# Substitutions on a two-helix face against a Yx(FWY)xxD-motif lipoprotein

The target is a putative lipoprotein with a Yx(FWY)xxD motif, from Pusillimonas noertemannii.

Target sequence: MTTGKTLFLLLACVGLSGTALAEAPKTQNGHFIDSKGAALYTYDKDTGGKSACTEKCAKNWPPALAEADDTASGDWIFAESHDGKKQWAYKGKPLYLFVKDAKPGDTTGDGAGGVWHLAKP

Starting binder: MSEEERREFLIEMARDHLEMFREGKGPELPPSERPVRFRRDFFEYVRKHYGRAFTDREIYRAIDVVLQ

Predicted starting complex, target first:
């Protein structure tokens, strides 16, 4: 006679609403990556720390967004994206993703159009 | 890839690059320099990312298609 109610599985997700702590981009293989491992890029038309990648451009090159509670530190600062969002910038250069990079490790944005470059330390 | 697939791949890539060039670097150049600069930039891009996977002829034919 096997009777036993297992009373509690302690998978109580005690309610800490975890804020995802998005930190400044990291370096991997000599270039910056976002928190998902995607390569980040700079755009030669950006000047004065401001994004020149407007709505059409941003469909292919989304801004590398920071979280609201991220803070600037050292060379890591923020730019305003074309639509007013908080965008990571390194040494005054706004950073972007490339939508045609299909997986972590892809760097197919480098040299695109002659004006897009991998972001490097 | 088949020869047809290679041609289609390069042409689509060249079209994407030409759009980016026209949005960025192209307008900064005299019109007469734009085709020469685009050809150089796209050729270098293909060599950087694909090495010798495509012949010079294949690359230049794709460029010629998109610049028509």
């Amino acid at each position: 006679m096997t009777t036993g109610k297992t009373l509690f599985l302690l998978l109580a997700c005690v309610g800490l609403s975890g804020t995802a702590l998005a930190e400044a981009p990291k370096t991997q293989n000599g270039h910056f990556i976002d928190s998902k491992g995607a390569a980040l890029y700079t755009y030669d038309k950006d000047t004065g720390g401001k994004s020149a990648c407007t709505e059409k451009c941003a469909k292919n090159w989304p801004p590398a967004l920071a979280e609201a509670d991220d803070t600037a530190s050292g060379d890591w600062i923020f730019a305003e994206s074309h639509d007013g969002k908080k965008q990571w910038a390194y040494k005054g250069k706004p950073l972007y993703l490339f939508v045609k990079d299909a997986k972590p490790g892809d760097t197919t944005g480098d040299g695109a159009g002659g004006v897009w470059h991998l972001a490097k330390p | 890839m088949s020869e047809e697939e290679r041609r289609e791949f390069l042409i689509e890539m060249a079209r994407d690059h030409l759009e980016m060039f026209r949005e960025g670097k192209g307008p900064e150049l005299p019109p007469s320099e734009r085709p020469v600069r685009f050809r150089r930039d796209f050729f270098e891009y293909v060599r950087k990312h694909y090495g010798r996977a495509f012949t010079d002829r294949e690359i230049y034919r794709a460029i010629d298609v998109v610049l028509q």

Every structure and every effect described here was computed, not measured, so each is a plausible prediction that still awaits an experiment.

## A53→K

The first reference was the starting design. A53 sits in a binder loop and had no lasting contact with the target. The substitution replaced its small, nonpolar side chain with a long, positively charged one.

The mutant was superior by the score, and K53 was carried forward. K53 itself did not settle against the target either. The one new contact was elsewhere, between the binder's D41 and the target's G114. The contacts do not explain the gain.

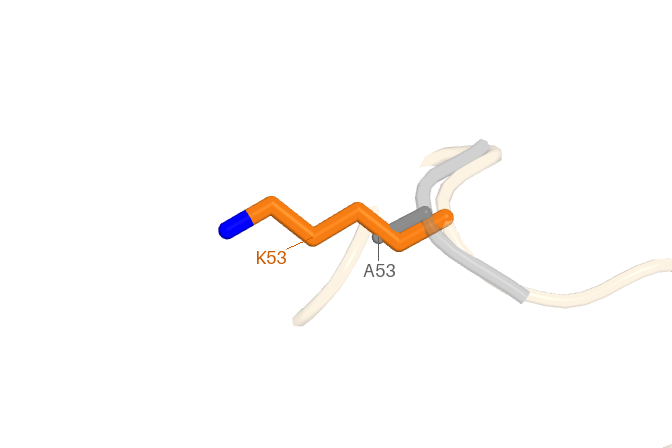
A53→K, with the old side chain in gray and the new one in orange; no target residue (blue) is close enough to be drawn. The close-ups each come from a single predicted structure, whose polar contacts are dashed; the text follows the consensus of the predictions, so the two can differ.

## E23→R and K25→R

Both residues are on helix 1. E23's backbone hydrogen-bonded to the target's K45. The side chain of K25 hydrogen-bonded to the backbone of G114 and lay against V115. One substitution reversed a charge; the other kept it.

The double mutant was far less likely to bind, by the model, which could not place it with confidence. The reference stayed as it was. E23→R may have hurt by removing a negative charge from a part of the target that holds K45 and K56, but the pair was not separated here.

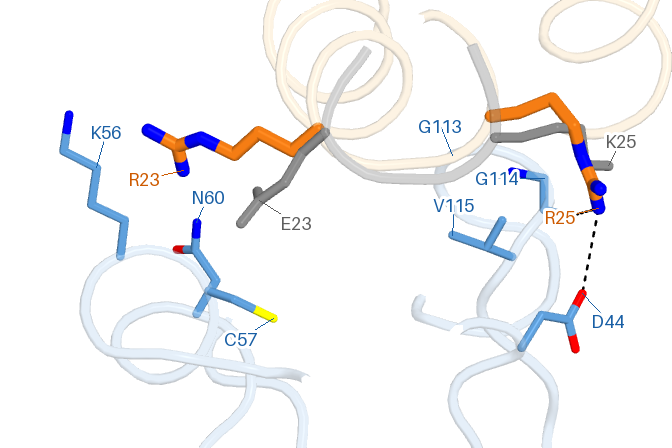
E23→R and K25→R, near the target's D44, K56, C57, N60, G113, G114 and V115.

## D16→E and R52→E

D16, on helix 1, formed a salt bridge with the target's K100. R52, in the loop beside K53, had no lasting target contact. The first substitution lengthened an acidic side chain, and the second turned a positive charge negative.

Computed binding went up by a large margin, and both substitutions joined the reference. E16 kept the salt bridge with K100, while E52 still made no lasting contact. Glutamate's extra length may suit K100, but nothing here shows how much of the gain belongs to either change.

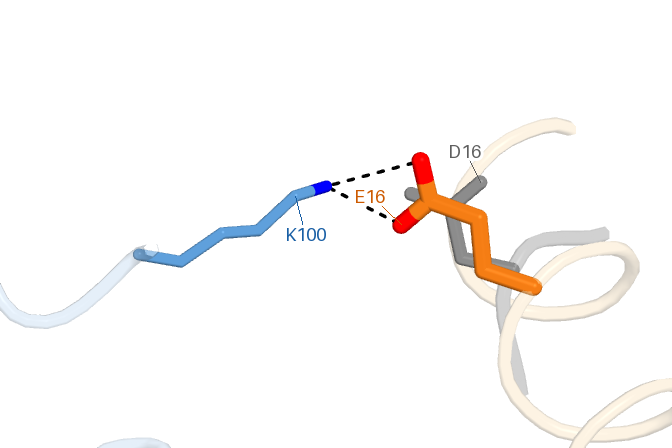
D16→E, facing the target's K100.

## H17→N

H17, on helix 1, rested on the target's A112, and its side chain hydrogen-bonded to the backbone of G113. Asparagine is smaller but still polar.

The mutant was expected to reduce affinity, and H17 was kept. N17 held the hydrogen bond to G113 but lost A112, and the binder's M20 lost its contact with G113. The smaller side chain probably covered less of this surface.

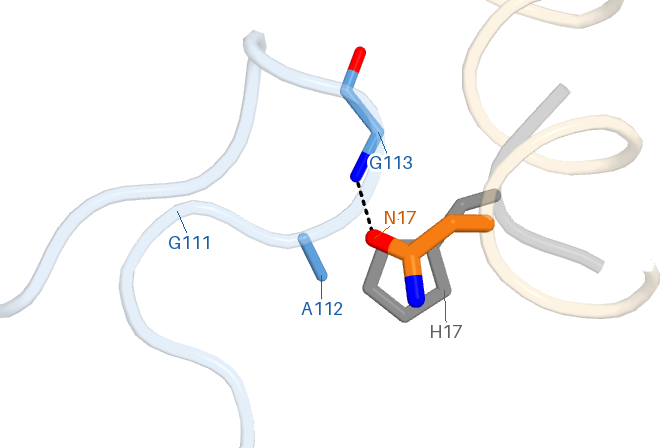
H17→N, beside the target's G111, A112 and G113.

## E16→R and Y45→M

E16 held its salt bridge with K100. Y45, on helix 2, hydrogen-bonded through its side chain to the backbone of T108 and lay against D110, G111 and A112. Here the acid became a base, and the tyrosine became a flexible, nonpolar methionine.

Predicted affinity was far lower, with no trustworthy placement of the binder, and the reference did not change. Arginine would put a positive charge near K100, and methionine cannot replace the tyrosine's hydrogen bond. Either loss could matter, and the pair does not separate them.

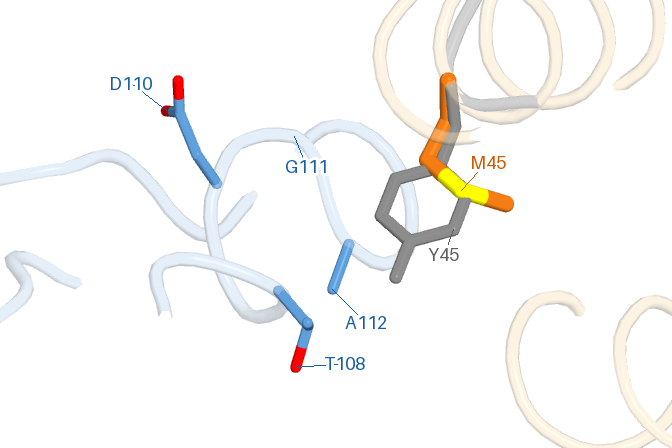
Y45→M, laid onto the earlier design's pose, near the target's T108, D110, G111 and A112.

## E23→M and K48→T

E23 contributed its backbone hydrogen bond to K45. K48, on helix 2, formed a salt bridge with the target's D110. Both substitutions removed a charge.

The double mutant was inferior by the score, and by a wide margin, so neither change was kept. M23 preserved the backbone hydrogen bond and added contact with C57, but T48 had no lasting contact with the target. The lost salt bridge is a likely contributor, though the pair alone cannot assign the blame.

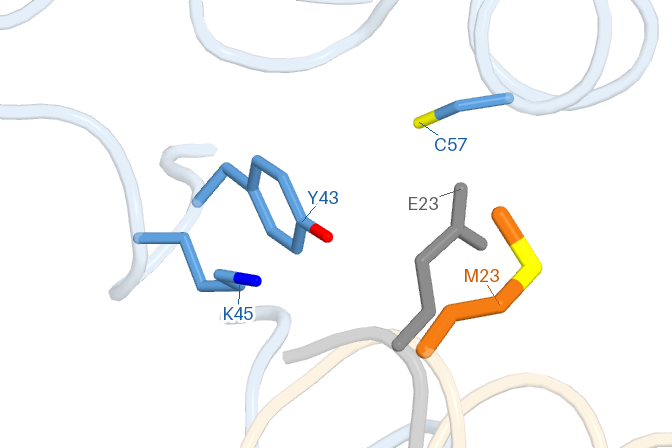
E23→M, near the target's Y43, K45 and C57.

## H17→F and K48→L

This mutant changed H17, with its contacts to A112 and G113, and K48, with its salt bridge to D110. Both new side chains are nonpolar.

It was expected to reduce affinity greatly, and the reference held. The binder shifted on the target. F17 touched A112 and G113 but made no hydrogen bond, and L48 only grazed D110. M20 and D41 lost contacts with G113 and G114, and Y45 lost D110. Giving up polar and charged partners together is a reasonable explanation for the pair.

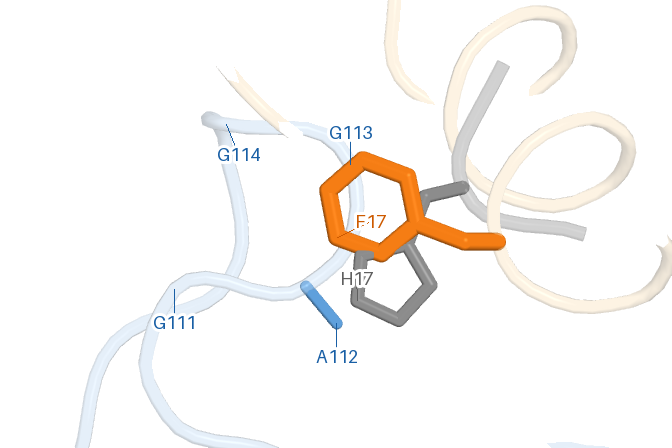
H17→F, beside the target's G111, A112, G113 and G114.

## E23→M

Here the methionine at position 23 was tested alone. The residue it replaced touched the target through its backbone, at K45.

Computed binding went down sharply, and E23 stayed. M23 made only slight contact with Y43 and K45, without the backbone hydrogen bond. Losing the negative charge near the target's lysines may also have counted. This result shows that E23→M is harmful by itself in the model, so the earlier pair with K48→T says little about position 48.

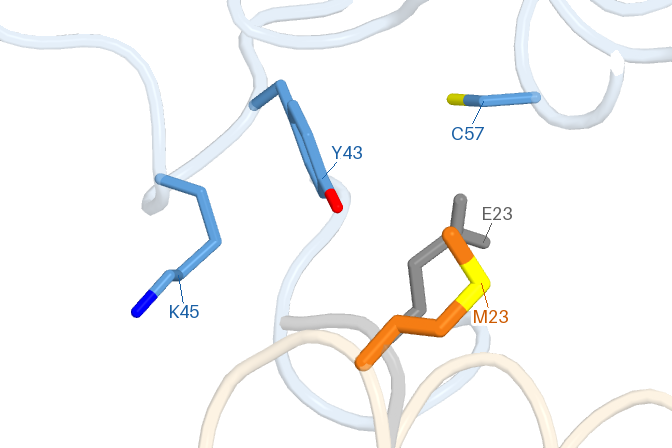
E23→M as a single substitution, near the target's Y43, K45 and C57.

## H17→L and H49→R

H17 kept its contacts with A112 and G113. H49, on helix 2, lay against the target's T108, and its side chain hydrogen-bonded to the backbone of D110. The substitutions brought in a nonpolar leucine and a larger, positively charged arginine.

By the model, this mutant was much less likely to bind, and its position on the target could not be resolved reliably. Neither substitution was carried forward. Leucine cannot form the hydrogen bond that H17 made, but the share of each change is unknown.

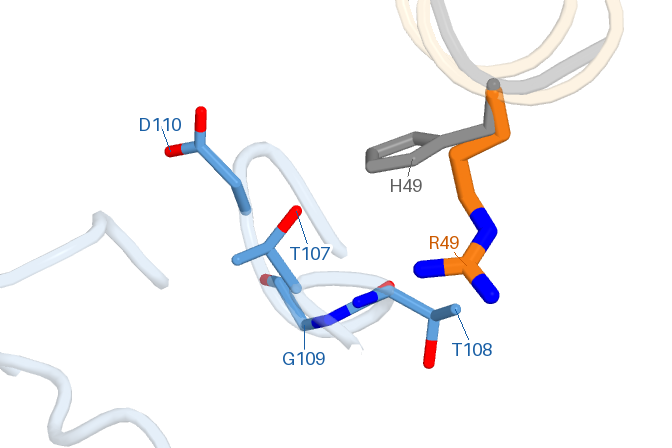
H49→R, laid onto the earlier design's pose, near the target's T107, T108, G109 and D110.

## H17→N and P27→E

The asparagine at position 17 returned, this time with a second substitution. P27, listed at the end of helix 1, had no lasting target contact, and glutamate put a negative charge there.

Predicted affinity was higher, and both substitutions entered the reference. N17 again kept the hydrogen bond to G113's backbone without touching A112, and M20 again lost G113. K48 gained closer contact with D110, while E27 touched nothing lastingly. Since N17 alone had scored worse against this same reference, E27 appears to have more than made up for it, by a route the contacts do not show.

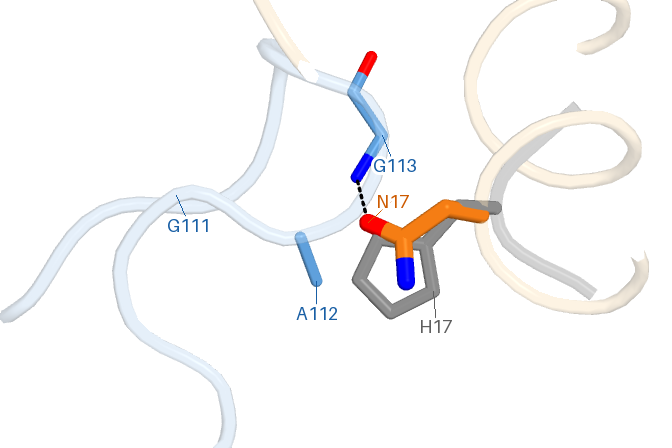
H17→N, beside the target's G111, A112 and G113.

## G24→L and H49→Q

G24, on helix 1, came only lightly near K45, Y43 and V115. H49 touched T108 and hydrogen-bonded to D110's backbone. Leucine added nonpolar bulk, and glutamine stayed polar without histidine's ring.

The mutant was inferior by the score, and the reference was unchanged. Yet its contacts grew: L24 met D44, K45 and V115, Q49 hydrogen-bonded to the backbones of T107 and D110 while still touching T108, and N17 and M20 both reached G113. The contacts do not explain the drop.

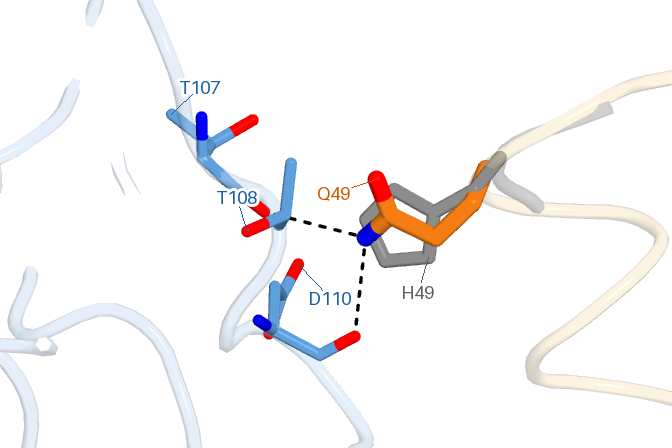
H49→Q, near the target's T107, T108 and D110.

## E16→M and M20→L

E16 formed the salt bridge with K100. M20, on helix 1, nestled against the target's W61, F98 and A112. The substitutions removed a charge and exchanged a long, flexible side chain for a branched one.

Predicted affinity was much lower, and both original residues stayed. M16 moved onto N60 and F98, while the binder's E12 took over a salt bridge with K100 and M13 touched it too. L20 met A112, G113, V115 and W116 but lost W61 and F98. F21, K25 and D41 also lost contacts. Leucine's different shape may fit the aromatic pair less well, though the two changes came together.

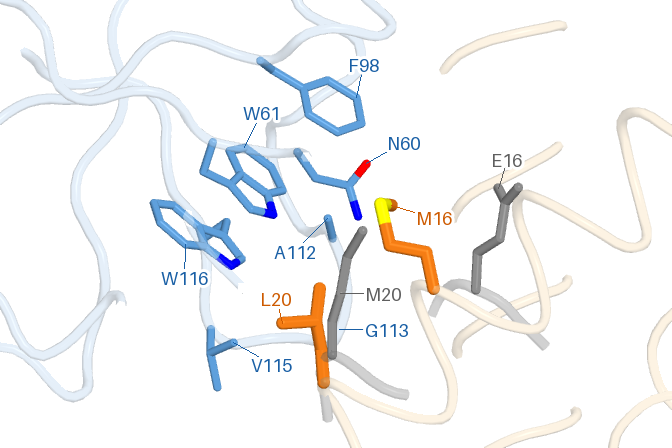
M20→L and E16→M, near the target's N60, W61, F98, A112, G113, V115 and W116.

## Y45→R and H49→F

Y45 still had its hydrogen bond to T108's backbone and its contacts with D110, G111 and A112. H49 served T108 and D110. One aromatic side chain became charged, and a polar ring became a nonpolar one.

The double mutant was expected to reduce affinity severely; the model found no dependable arrangement for it, and the reference stood. Phenylalanine cannot make H49's side-chain hydrogen bond, which may be part of the reason.

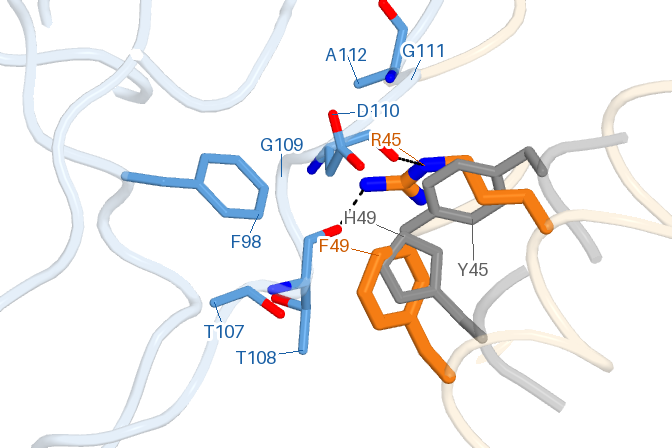
Y45→R and H49→F, near the target's F98, T107, T108, G109, D110, G111 and A112.

## F21→Y

F21, on helix 1, lay against the target's G113. Tyrosine keeps the aromatic ring and adds a hydroxyl group.

Computed binding fell steeply, and F21 was retained. Y21 still touched G113, but M20 lost F98 and D41 lost G114. The added bulk and polarity may have disturbed the neighbors, although these contact changes look small beside the size of the drop.

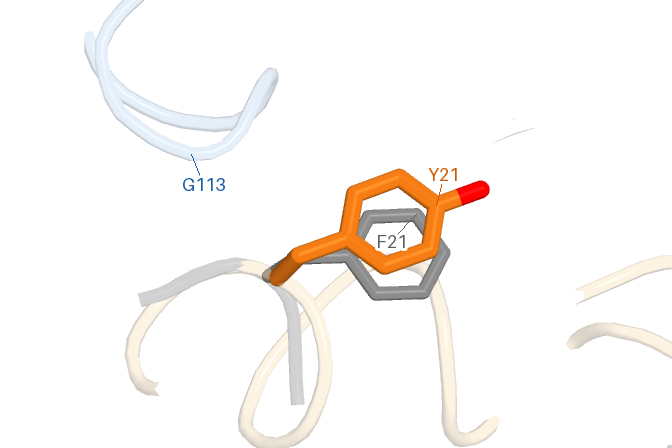
F21→Y, beside the target's G113.

## F21→I and H49→G

F21 touched G113, and H49 touched T108 and hydrogen-bonded to D110's backbone. Isoleucine is nonpolar but not aromatic, and glycine has no side chain at all.

The mutant was far inferior by the score, with no reliable binding arrangement, and was not carried forward. Glycine cannot supply H49's side-chain contacts, but the loss of the aromatic ring at position 21 could also have contributed.

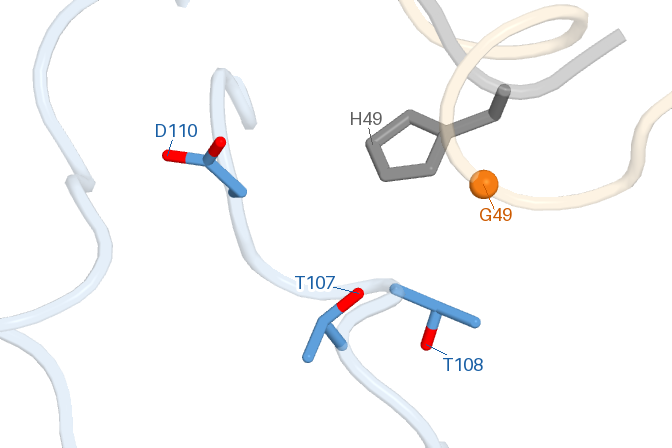
H49→G, near the target's T107, T108 and D110.

## E16→R and F21→N

This mutant changed E16, the partner of K100, and F21, the neighbor of G113. The acid became a base, and the aromatic ring became a small polar group.

By the model it was far less likely to bind, and the reference survived. The binder shifted. R16 lay against K100, placing like charges together. N21 hydrogen-bonded to G113's backbone through its side chain and to K45 through its own backbone, but M20 lost A112 and K25 lost V115. Repulsion at K100 is a likely factor, not an isolated one.

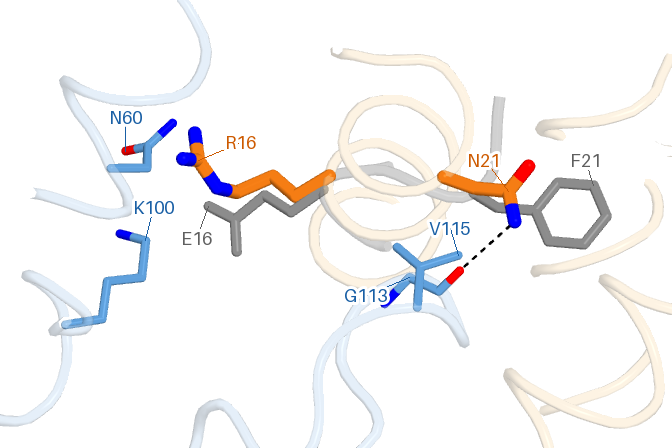
F21→N and E16→R, near the target's N60, K100, G113 and V115.

## The overall best design

The best design is the reference formed by H17→N and P27→E, which also carries A53→K, D16→E and R52→E. Its predicted affinity is far higher than the starting design's.

Final binder: MSEEERREFLIEMARENLEMFREGKGEELPPSERPVRFRRDFFEYVRKHYGEKFTDREIYRAIDVVLQ

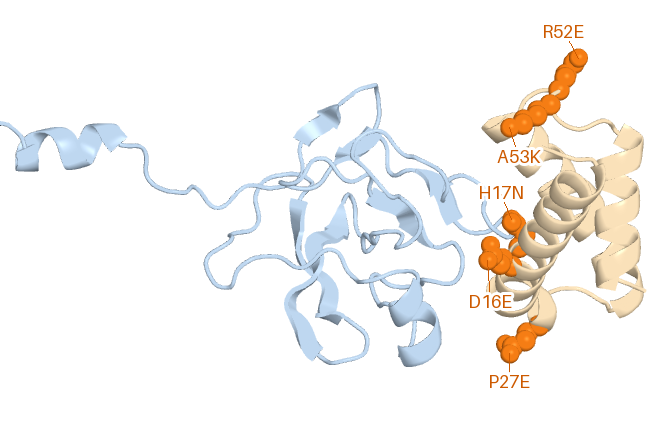
The whole final complex, with the target in pale blue, the binder in pale orange and the side chains that differ from the start as orange spheres.

## What this target wants from a binder

The predictions favor a helix 1 that brings acids to the target's lysines. At position 16, that means glutamate facing K100; arginine and methionine fared badly there, though always alongside another change. E19 pairs with K56 but was never tested. E23 is best left alone: methionine was harmful by itself, and arginine failed in a pair.

Between these acids, the model favors M20 against W61 and F98, and phenylalanine at 21 against G113. Tyrosine at 21 was harmful alone. Position 17 favors a polar side chain that can hydrogen-bond to G113's backbone. Histidine outscored asparagine in the direct comparison, yet asparagine succeeded alongside E27. K25 reaches G114 and V115, but was tested only in a pair.

On helix 2, the predictions favor Y45 for T108 through A112, a positive K48 for D110, and H49 for T108 and D110. Every replacement at these three positions came in a losing pair, so the evidence is suggestive only.

What to avoid, by the model, is positive charge at K100, loss of the acid at 23, and added bulk judged by contact alone: the mutant with L24 and Q49 touched more and scored worse. Residues away from the interface deserve attention too, since K53, E52 and E27 all arrived in improved designs without lasting target contacts of their own.